# Nanobody substitutions against integrase

The target is integrase: MNGKKTISFEQFLTINSNLVSISDTWADLWALIFHTGLSAGRLLSIRYDDIDGDLILIRKQGHLKELRVKSTPPVEAMIARRRERYPEDVYLFQSHSNRVKYQRRPVTIIAFNAALRRAARSLPDVNVSSSSARNIPD

The starting nanobody, numbered sequentially along its chain: ELQLVESGGGLVQAGGSLTVSCAASGRIISIYSMGWSRQAPGKERELVAVIYFDDITSYADTVKGRFTISRDNAKNTLYLQMNSLKPEDTAMYYCAAQRRITQEFQYWGQGTQVTVSG

Co-folded model of the target and the binder:
Amino acid sequence: MNGKKTISFEQFLTINSNLVSISDTWADLWALIFHTGLSAGRLLSIRYDDIDGDLILIRKQGHLKELRVKSTPPVEAMIARRRERYPEDVYLFQSHSNRVKYQRRPVTIIAFNAALRRAARSLPDVNVSSSSARNIPD
Amino acid sequence: ELQLVESGGGLVQAGGSLTVSCAASGRIISIYSMGWSRQAPGKERELVAVIYFDDITSYADTVKGRFTISRDNAKNTLYLQMNSLKPEDTAMYYCAAQRRITQEFQYWGQGTQVTVSG
């Protein structure tokens, strides 16, 4: 419960590697949080309609104002790979679970945090969450 | 703070090769996206190569196939290998770093001069 919430860059890479073997969706989300510094909640709202070339619109959310993010080659490659693998998806990080497969909905932060806990099992004294990729110390 | 110091510039004949280096201190560079920009007299600064934290690289069309960006995280050093150099590659070469793709490059070195003759 009281494990360290801050992770090192080395631990970030280890978690990313472990997430790849769990789900490409989790690994892609983890990397995008790191790349952008944006919360999972903001990134999960991204629809393919919000992406125009190398420009990603991050819709306003509550008190958080709209952002426009210019993607980089790694992010563009990730988007292209996801479009090819999941051609019917509306959301960039869409859920394909049996519970919601007929509802076009993004994956949840709760499910992501569960995946992160599994990916971090080999790391001592780490209390990882979706925010951990935003707060890696230099 | 992250500090960046370039070295290895010099005079080289057209068709030759040169490697410039960027020694970083104060922070570990592996977490950053690192890049090389250049500026010739009377010209605008041009971003020529970038290496991201996951070692994906990107190059300007003007240097693609001739330049290679790389880094040695153990030495905290960034490199630019320049092959098949042309007189138009003559410029001051600057090392740069950014933490996030949503930010501009924040950290800059003083530059190292590369001059290609002939």

All structures and binding effects described here are computed predictions, and none has been measured.

## Candidate 1

The binder's Tyr52, in CDR2, rests against target Thr72, Pro73 and Pro74. What is the predicted effect on binding of leucine in place of Tyr52?

Negative. The starting design remains the parent, the best design so far and the basis of the next candidate. The variant has no reliable modelled pose, but leucine may lack the flat face that lets an aromatic ring stack against prolines.

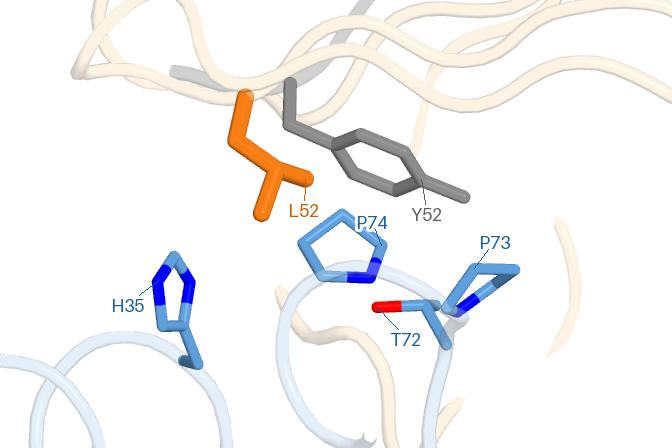
Leucine (orange) in place of Tyr52 (gray), with target His35, Thr72, Pro73 and Pro74 in blue. Only one of the repeated predictions is pictured each time, with dashes for its possible hydrogen bonds; the text follows the consensus of the predictions, so the two can differ.

## Candidate 2

In CDR1, Tyr32 hydrogen-bonds to target Asp138. With arginine in place of Tyr32, is the binder at least as good as the parent?

No, it is predicted to fall far short. Its placement is uncertain, so one can only infer that a complementary charge does not replace the shape of tyrosine's ring.

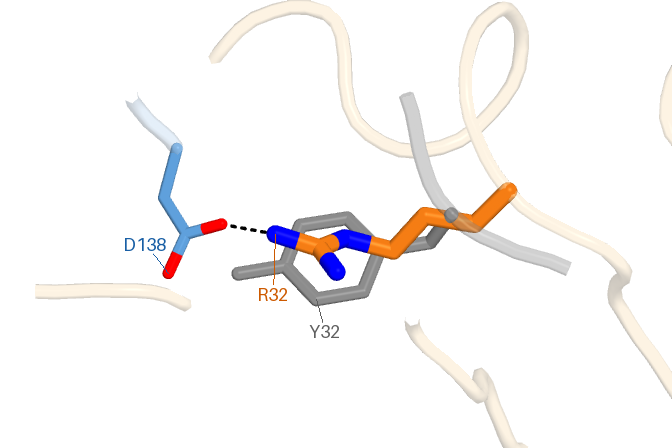
Arginine in place of Tyr32, beside target Asp138.

## Candidate 3

Arg99, in CDR3, hydrogen-bonds to the backbone of target Ile136 and forms a salt bridge with Asp138. Would asparagine in place of Arg99 let the binder outcompete the parent?

No, it is expected to lose by a wide margin. No dependable pose emerges. Asparagine is uncharged and probably too short to reach arginine's partners.

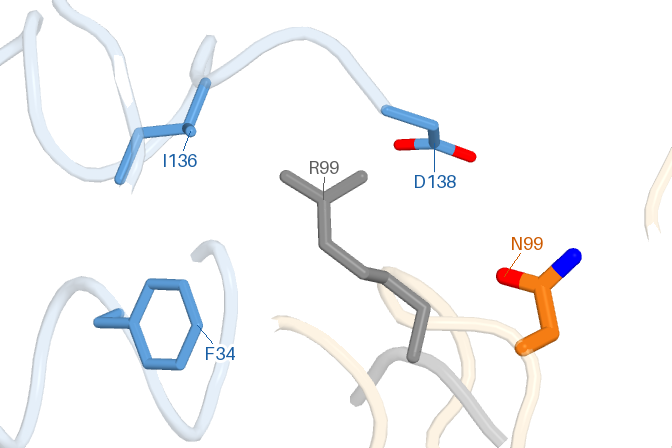
Asparagine in place of Arg99, laid onto the parent's pose, with target Phe34, Ile136 and Asp138.

## Candidate 4

What does leucine in place of Arg99, the binder's link to target Ile136 and Asp138, do to predicted binding?

It weakens it, so arginine stays. The bound arrangement is unclear, but leucine's side chain can form neither the hydrogen bond nor the salt bridge, a likely reason for the loss.

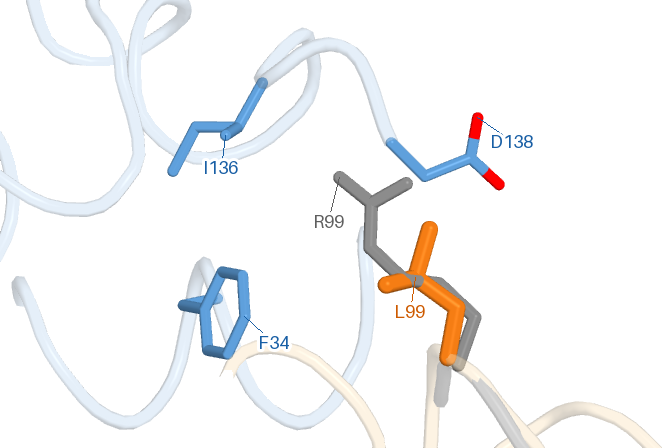
Leucine in place of Arg99, near target Phe34, Ile136 and Asp138.

## Candidate 5

Ser30, in CDR1, lies against target Phe9. Does a binder with lysine in place of Ser30 measure up to the parent?

Yes, it roughly matches it in the prediction, and the parent is retained. Lysine keeps the Phe9 contact and adds a salt bridge to target Glu10. That pairing may only just repay the cost of shedding water and ordering a flexible side chain.

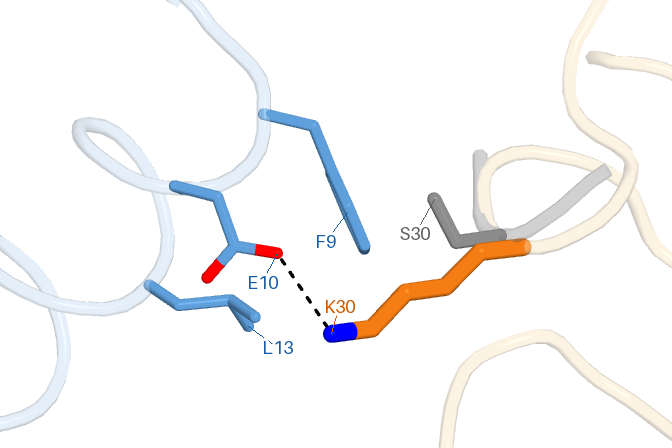
Lysine in place of Ser30, with target Phe9, Glu10 and Leu13.

## Candidate 6

Arg27, in CDR1, presses against target Asp138 and forms a salt bridge with it. Would a binder with lysine in place of Arg27 beat the parent to the target?

Yes, plausibly: predicted binding improves, and this becomes the parent. Lysine makes the same contacts, so they do not explain the gain. Its more compact charged group may suit this carboxylate better.

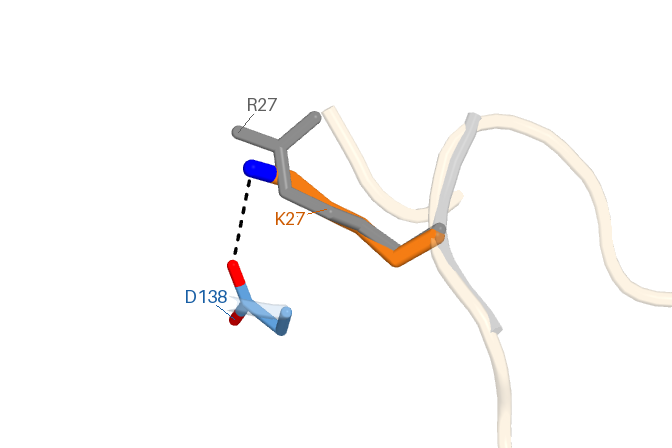
Lysine in place of Arg27, beside target Asp138.

## Candidate 7

Thr102, in CDR3, hydrogen-bonds to the backbone of target Thr36 and nestles against Thr36 and Val69. What is the computed effect of arginine in place of Thr102?

Strongly negative. The variant cannot be placed with confidence. A long, charged side chain probably crowds a site that fits threonine, and it gives up the hydroxyl too.

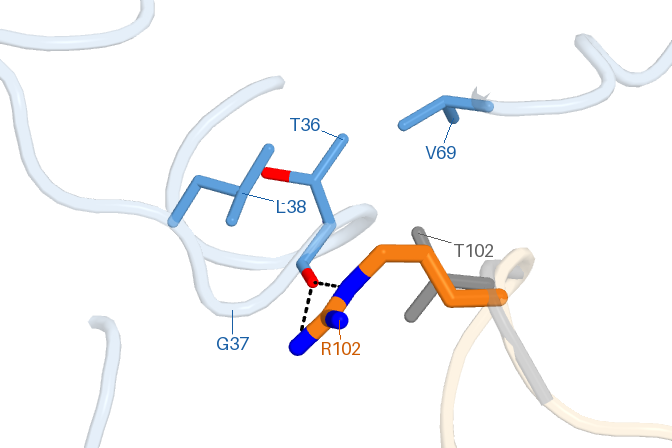
Arginine in place of Thr102, with target Thr36, Gly37, Leu38 and Val69.

## Candidate 8

The binder's Ser58 touches target Pro73, while its Arg100 hydrogen-bonds to the backbones of target Phe34 and Arg134 and lies over Thr36 and Gly37. With glutamate in place of Ser58 and tyrosine in place of Arg100, is the binder at least the parent's equal?

Yes, it is predicted to be about level, and neither substitution is adopted here. Glu58 still touches Pro73. Tyr100 covers the target from Phe34 to Gly37 and keeps the Arg134 bond. Binder Ile28 gains packing and a backbone hydrogen bond with target Asp138, and binder Thr102 reaches target Leu38. However, binder Arg99 loses its bonds to Ile136 and Asp138, so gains and losses may cancel.

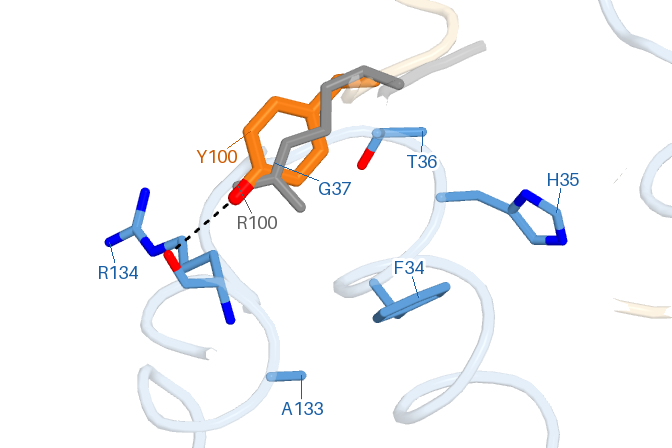
Tyrosine in place of Arg100, with target Phe34 through Gly37 and Arg134.

## Candidate 9

The parent's Arg100 still bonds to the target backbone at Phe34 and Arg134. Would tyrosine in place of Arg100, on its own, outcompete the parent?

Yes, it is expected to, and it is carried forward. The ring again spans target Phe34 to Gly37 and keeps the Arg134 bond, and binder Ile28 and Thr102 make the same gains. Binder Ile31 loses touch with target Ile136, but Arg99 keeps its bonds. Broader packing likely explains the improvement, and the comparison suggests that Glu58 offsets it in candidate 8.

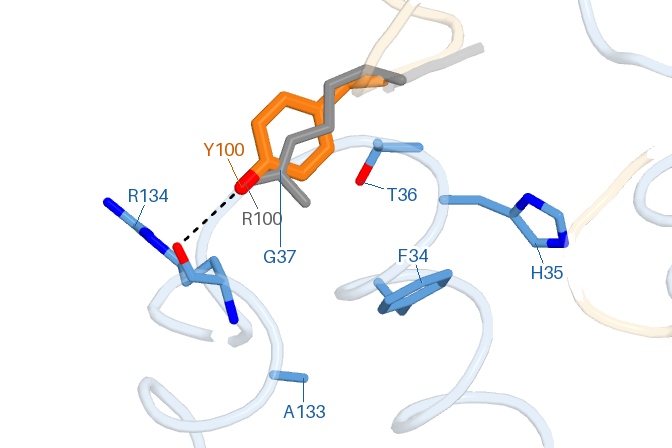
Tyrosine in place of Arg100, near target Phe34 through Gly37, Ala133 and Arg134.

## Candidate 10

Phe53, in CDR2, sits among target Phe9, Phe12, Leu13, Phe34 and His35. What is the predicted effect of tyrosine in place of Phe53?

Neutral, so the parent stands. Tyrosine touches the same residues, which suggests that the ring does the work in this largely hydrophobic patch and the hydroxyl adds little.

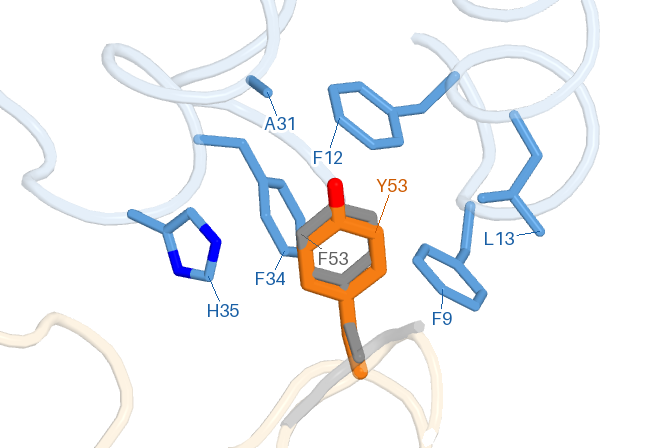
Tyrosine in place of Phe53, with target Phe9, Phe12, Leu13, Phe34 and His35.

## Candidate 11

Binder Phe53 occupies that patch, and binder Tyr100 covers target Phe34 to Gly37 while bonding to Arg134. With tryptophan in place of Phe53 and phenylalanine in place of Tyr100, does the binder clear the bar set by the parent?

Yes, it is predicted to surpass it, and both substitutions enter the parent. Trp53 contacts target Phe9, Phe12, Leu13 and Phe34. Phe100 lies against target Phe34, Thr36, Gly37 and Arg134, without the hydrogen bond. Both positions give up packing with target His35, which binder Tyr52 now touches. The larger indole may fill its patch better, or position 100 may prefer a less polar ring, but neither substitution can be credited alone.

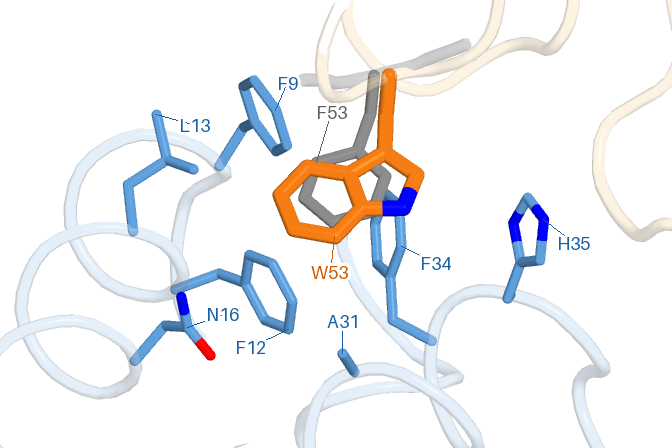
Tryptophan in place of Phe53, with target Phe9, Phe12, Leu13, Phe34 and His35.

## Candidate 12

In CDR1, Ile31 contacts target Phe9, Phe34 and Asp138, and its neighbor Tyr32 hydrogen-bonds to Asp138. Would leucine in place of Ile31, together with arginine in place of Tyr32, win out over the parent?

No, the pair is expected to lose heavily. Leu31 touches target Phe9 and Leu13, Arg32 forms a salt bridge with Asp138, and binder Trp53 gains packing and a hydrogen bond with target His35. Yet Asp138 loses its salt bridge to binder Lys27 and its backbone bond to Ile28, and binder Phe100 parts from target Arg134. Arginine may disturb the arrangement around Asp138, which would fit candidate 2, though leucine's share is unknown.

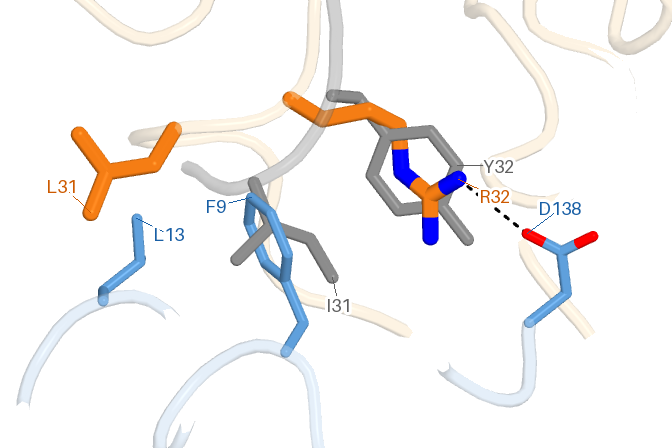
Leucine in place of Ile31 and arginine in place of Tyr32, with the parent laid onto the new pose beside target Phe9, Leu13 and Asp138.

## Candidate 13

Binder Ile28 leans on target Asp138, and their backbones share a hydrogen bond. How does tyrosine in place of Ile28 affect modelled binding?

Hardly at all, and isoleucine stays. Tyr28 only grazes Asp138, so the contacts at this position may contribute little.

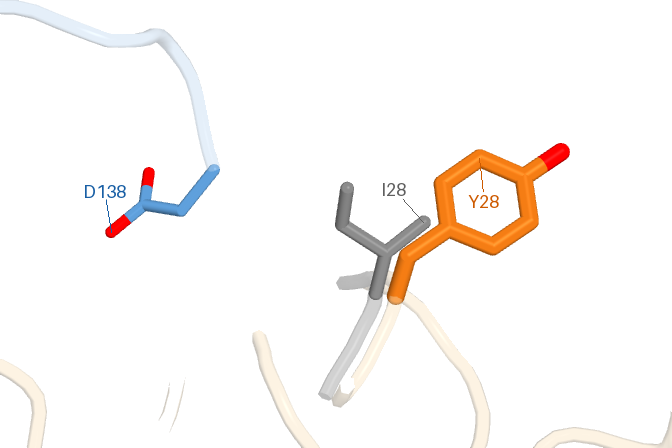
Tyrosine in place of Ile28, beside target Asp138.

## Candidate 14

Ser33, in CDR1, just brushes target His35. With glutamate in place of Ser33, is the binder at least as good as the parent?

No, its predicted binding is far weaker. Glu33 makes only glancing contact with target His35 and Thr72, while binder Tyr52 loses target His35 and binder Ser58 loses target Pro73. The larger side chain probably pushes its neighbors aside and brings an unpaired charge into the interface.

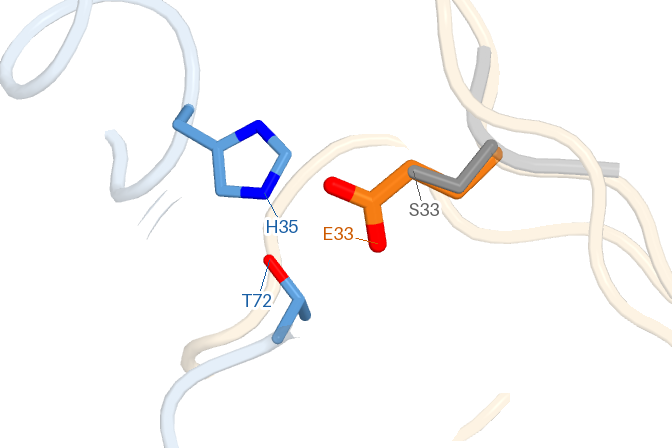
Glutamate in place of Ser33, near target His35 and Thr72.

## Candidate 15

In the present parent, Arg99 hydrogen-bonds to the backbone of target Ile136 but has no salt bridge to Asp138. Would leucine in place of Arg99 outcompete this parent?

No, it is predicted to lose by a large margin, and no trustworthy pose results. Arginine thus seems to matter even without the salt bridge, perhaps through its backbone bond or its charge near Asp138.

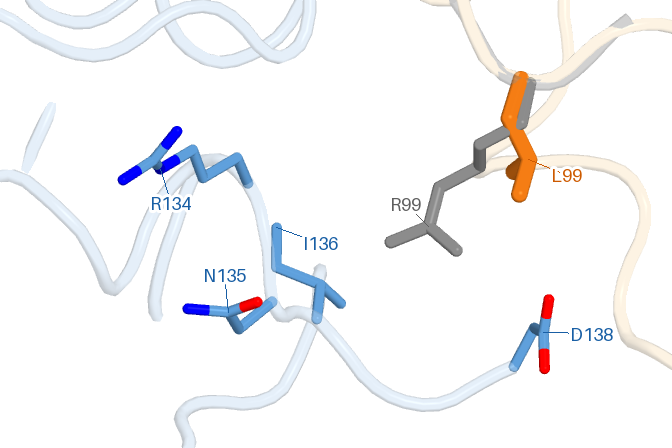
Leucine in place of Arg99, laid onto the parent's pose, with target Arg134, Asn135, Ile136 and Asp138.

## What does this target want from a binder?

The best design overall is candidate 11: ELQLVESGGGLVQAGGSLTVSCAASGKIISIYSMGWSRQAPGKERELVAVIYWDDITSYADTVKGRFTISRDNAKNTLYLQMNSLKPEDTAMYYCAAQRFITQEFQYWGQGTQVTVSG

It differs from the start by Lys27, Trp53 and Phe100, and it is predicted to bind far better, with a confidently modelled interface.

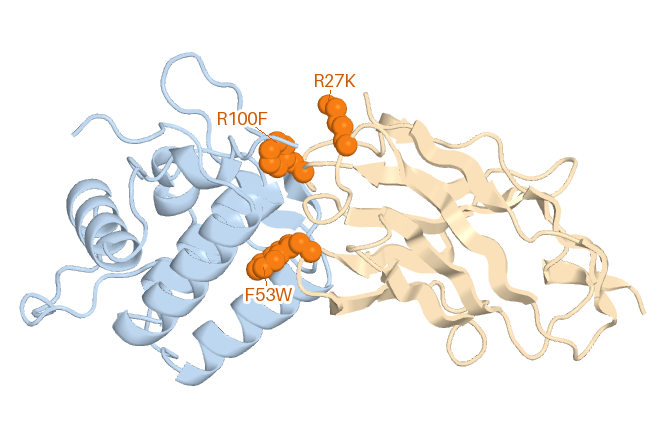
The final complex, with the target pale blue, the binder pale orange and the substituted side chains Lys27, Trp53 and Phe100 as orange spheres.

The predictions favor aromatic rings at binder positions 52, 53 and 100. Tyr52 meets the target's Pro73 and Pro74, Trp53 sits in the hydrophobic patch around target Phe9 and Phe34, and Phe100 lies between target Gly37 and Arg134. Nearby, the binder's small Thr102 and its untested neighbor Ile101 bond to the target backbone at Thr36 and His35.

Around target Asp138 and Ile136, they favor well-placed hydrogen-bond donors: the binder's Lys27, Tyr32 and Arg99. Binder positions 28 and 30 look more tolerant.

They disfavor arginine at binder position 32 or 102, glutamate at 33 and probably 58, leucine at 52, and asparagine or leucine at 99. An added salt bridge does not by itself signal better predicted binding, since a side chain also appears to need a shape that preserves its neighbors' contacts.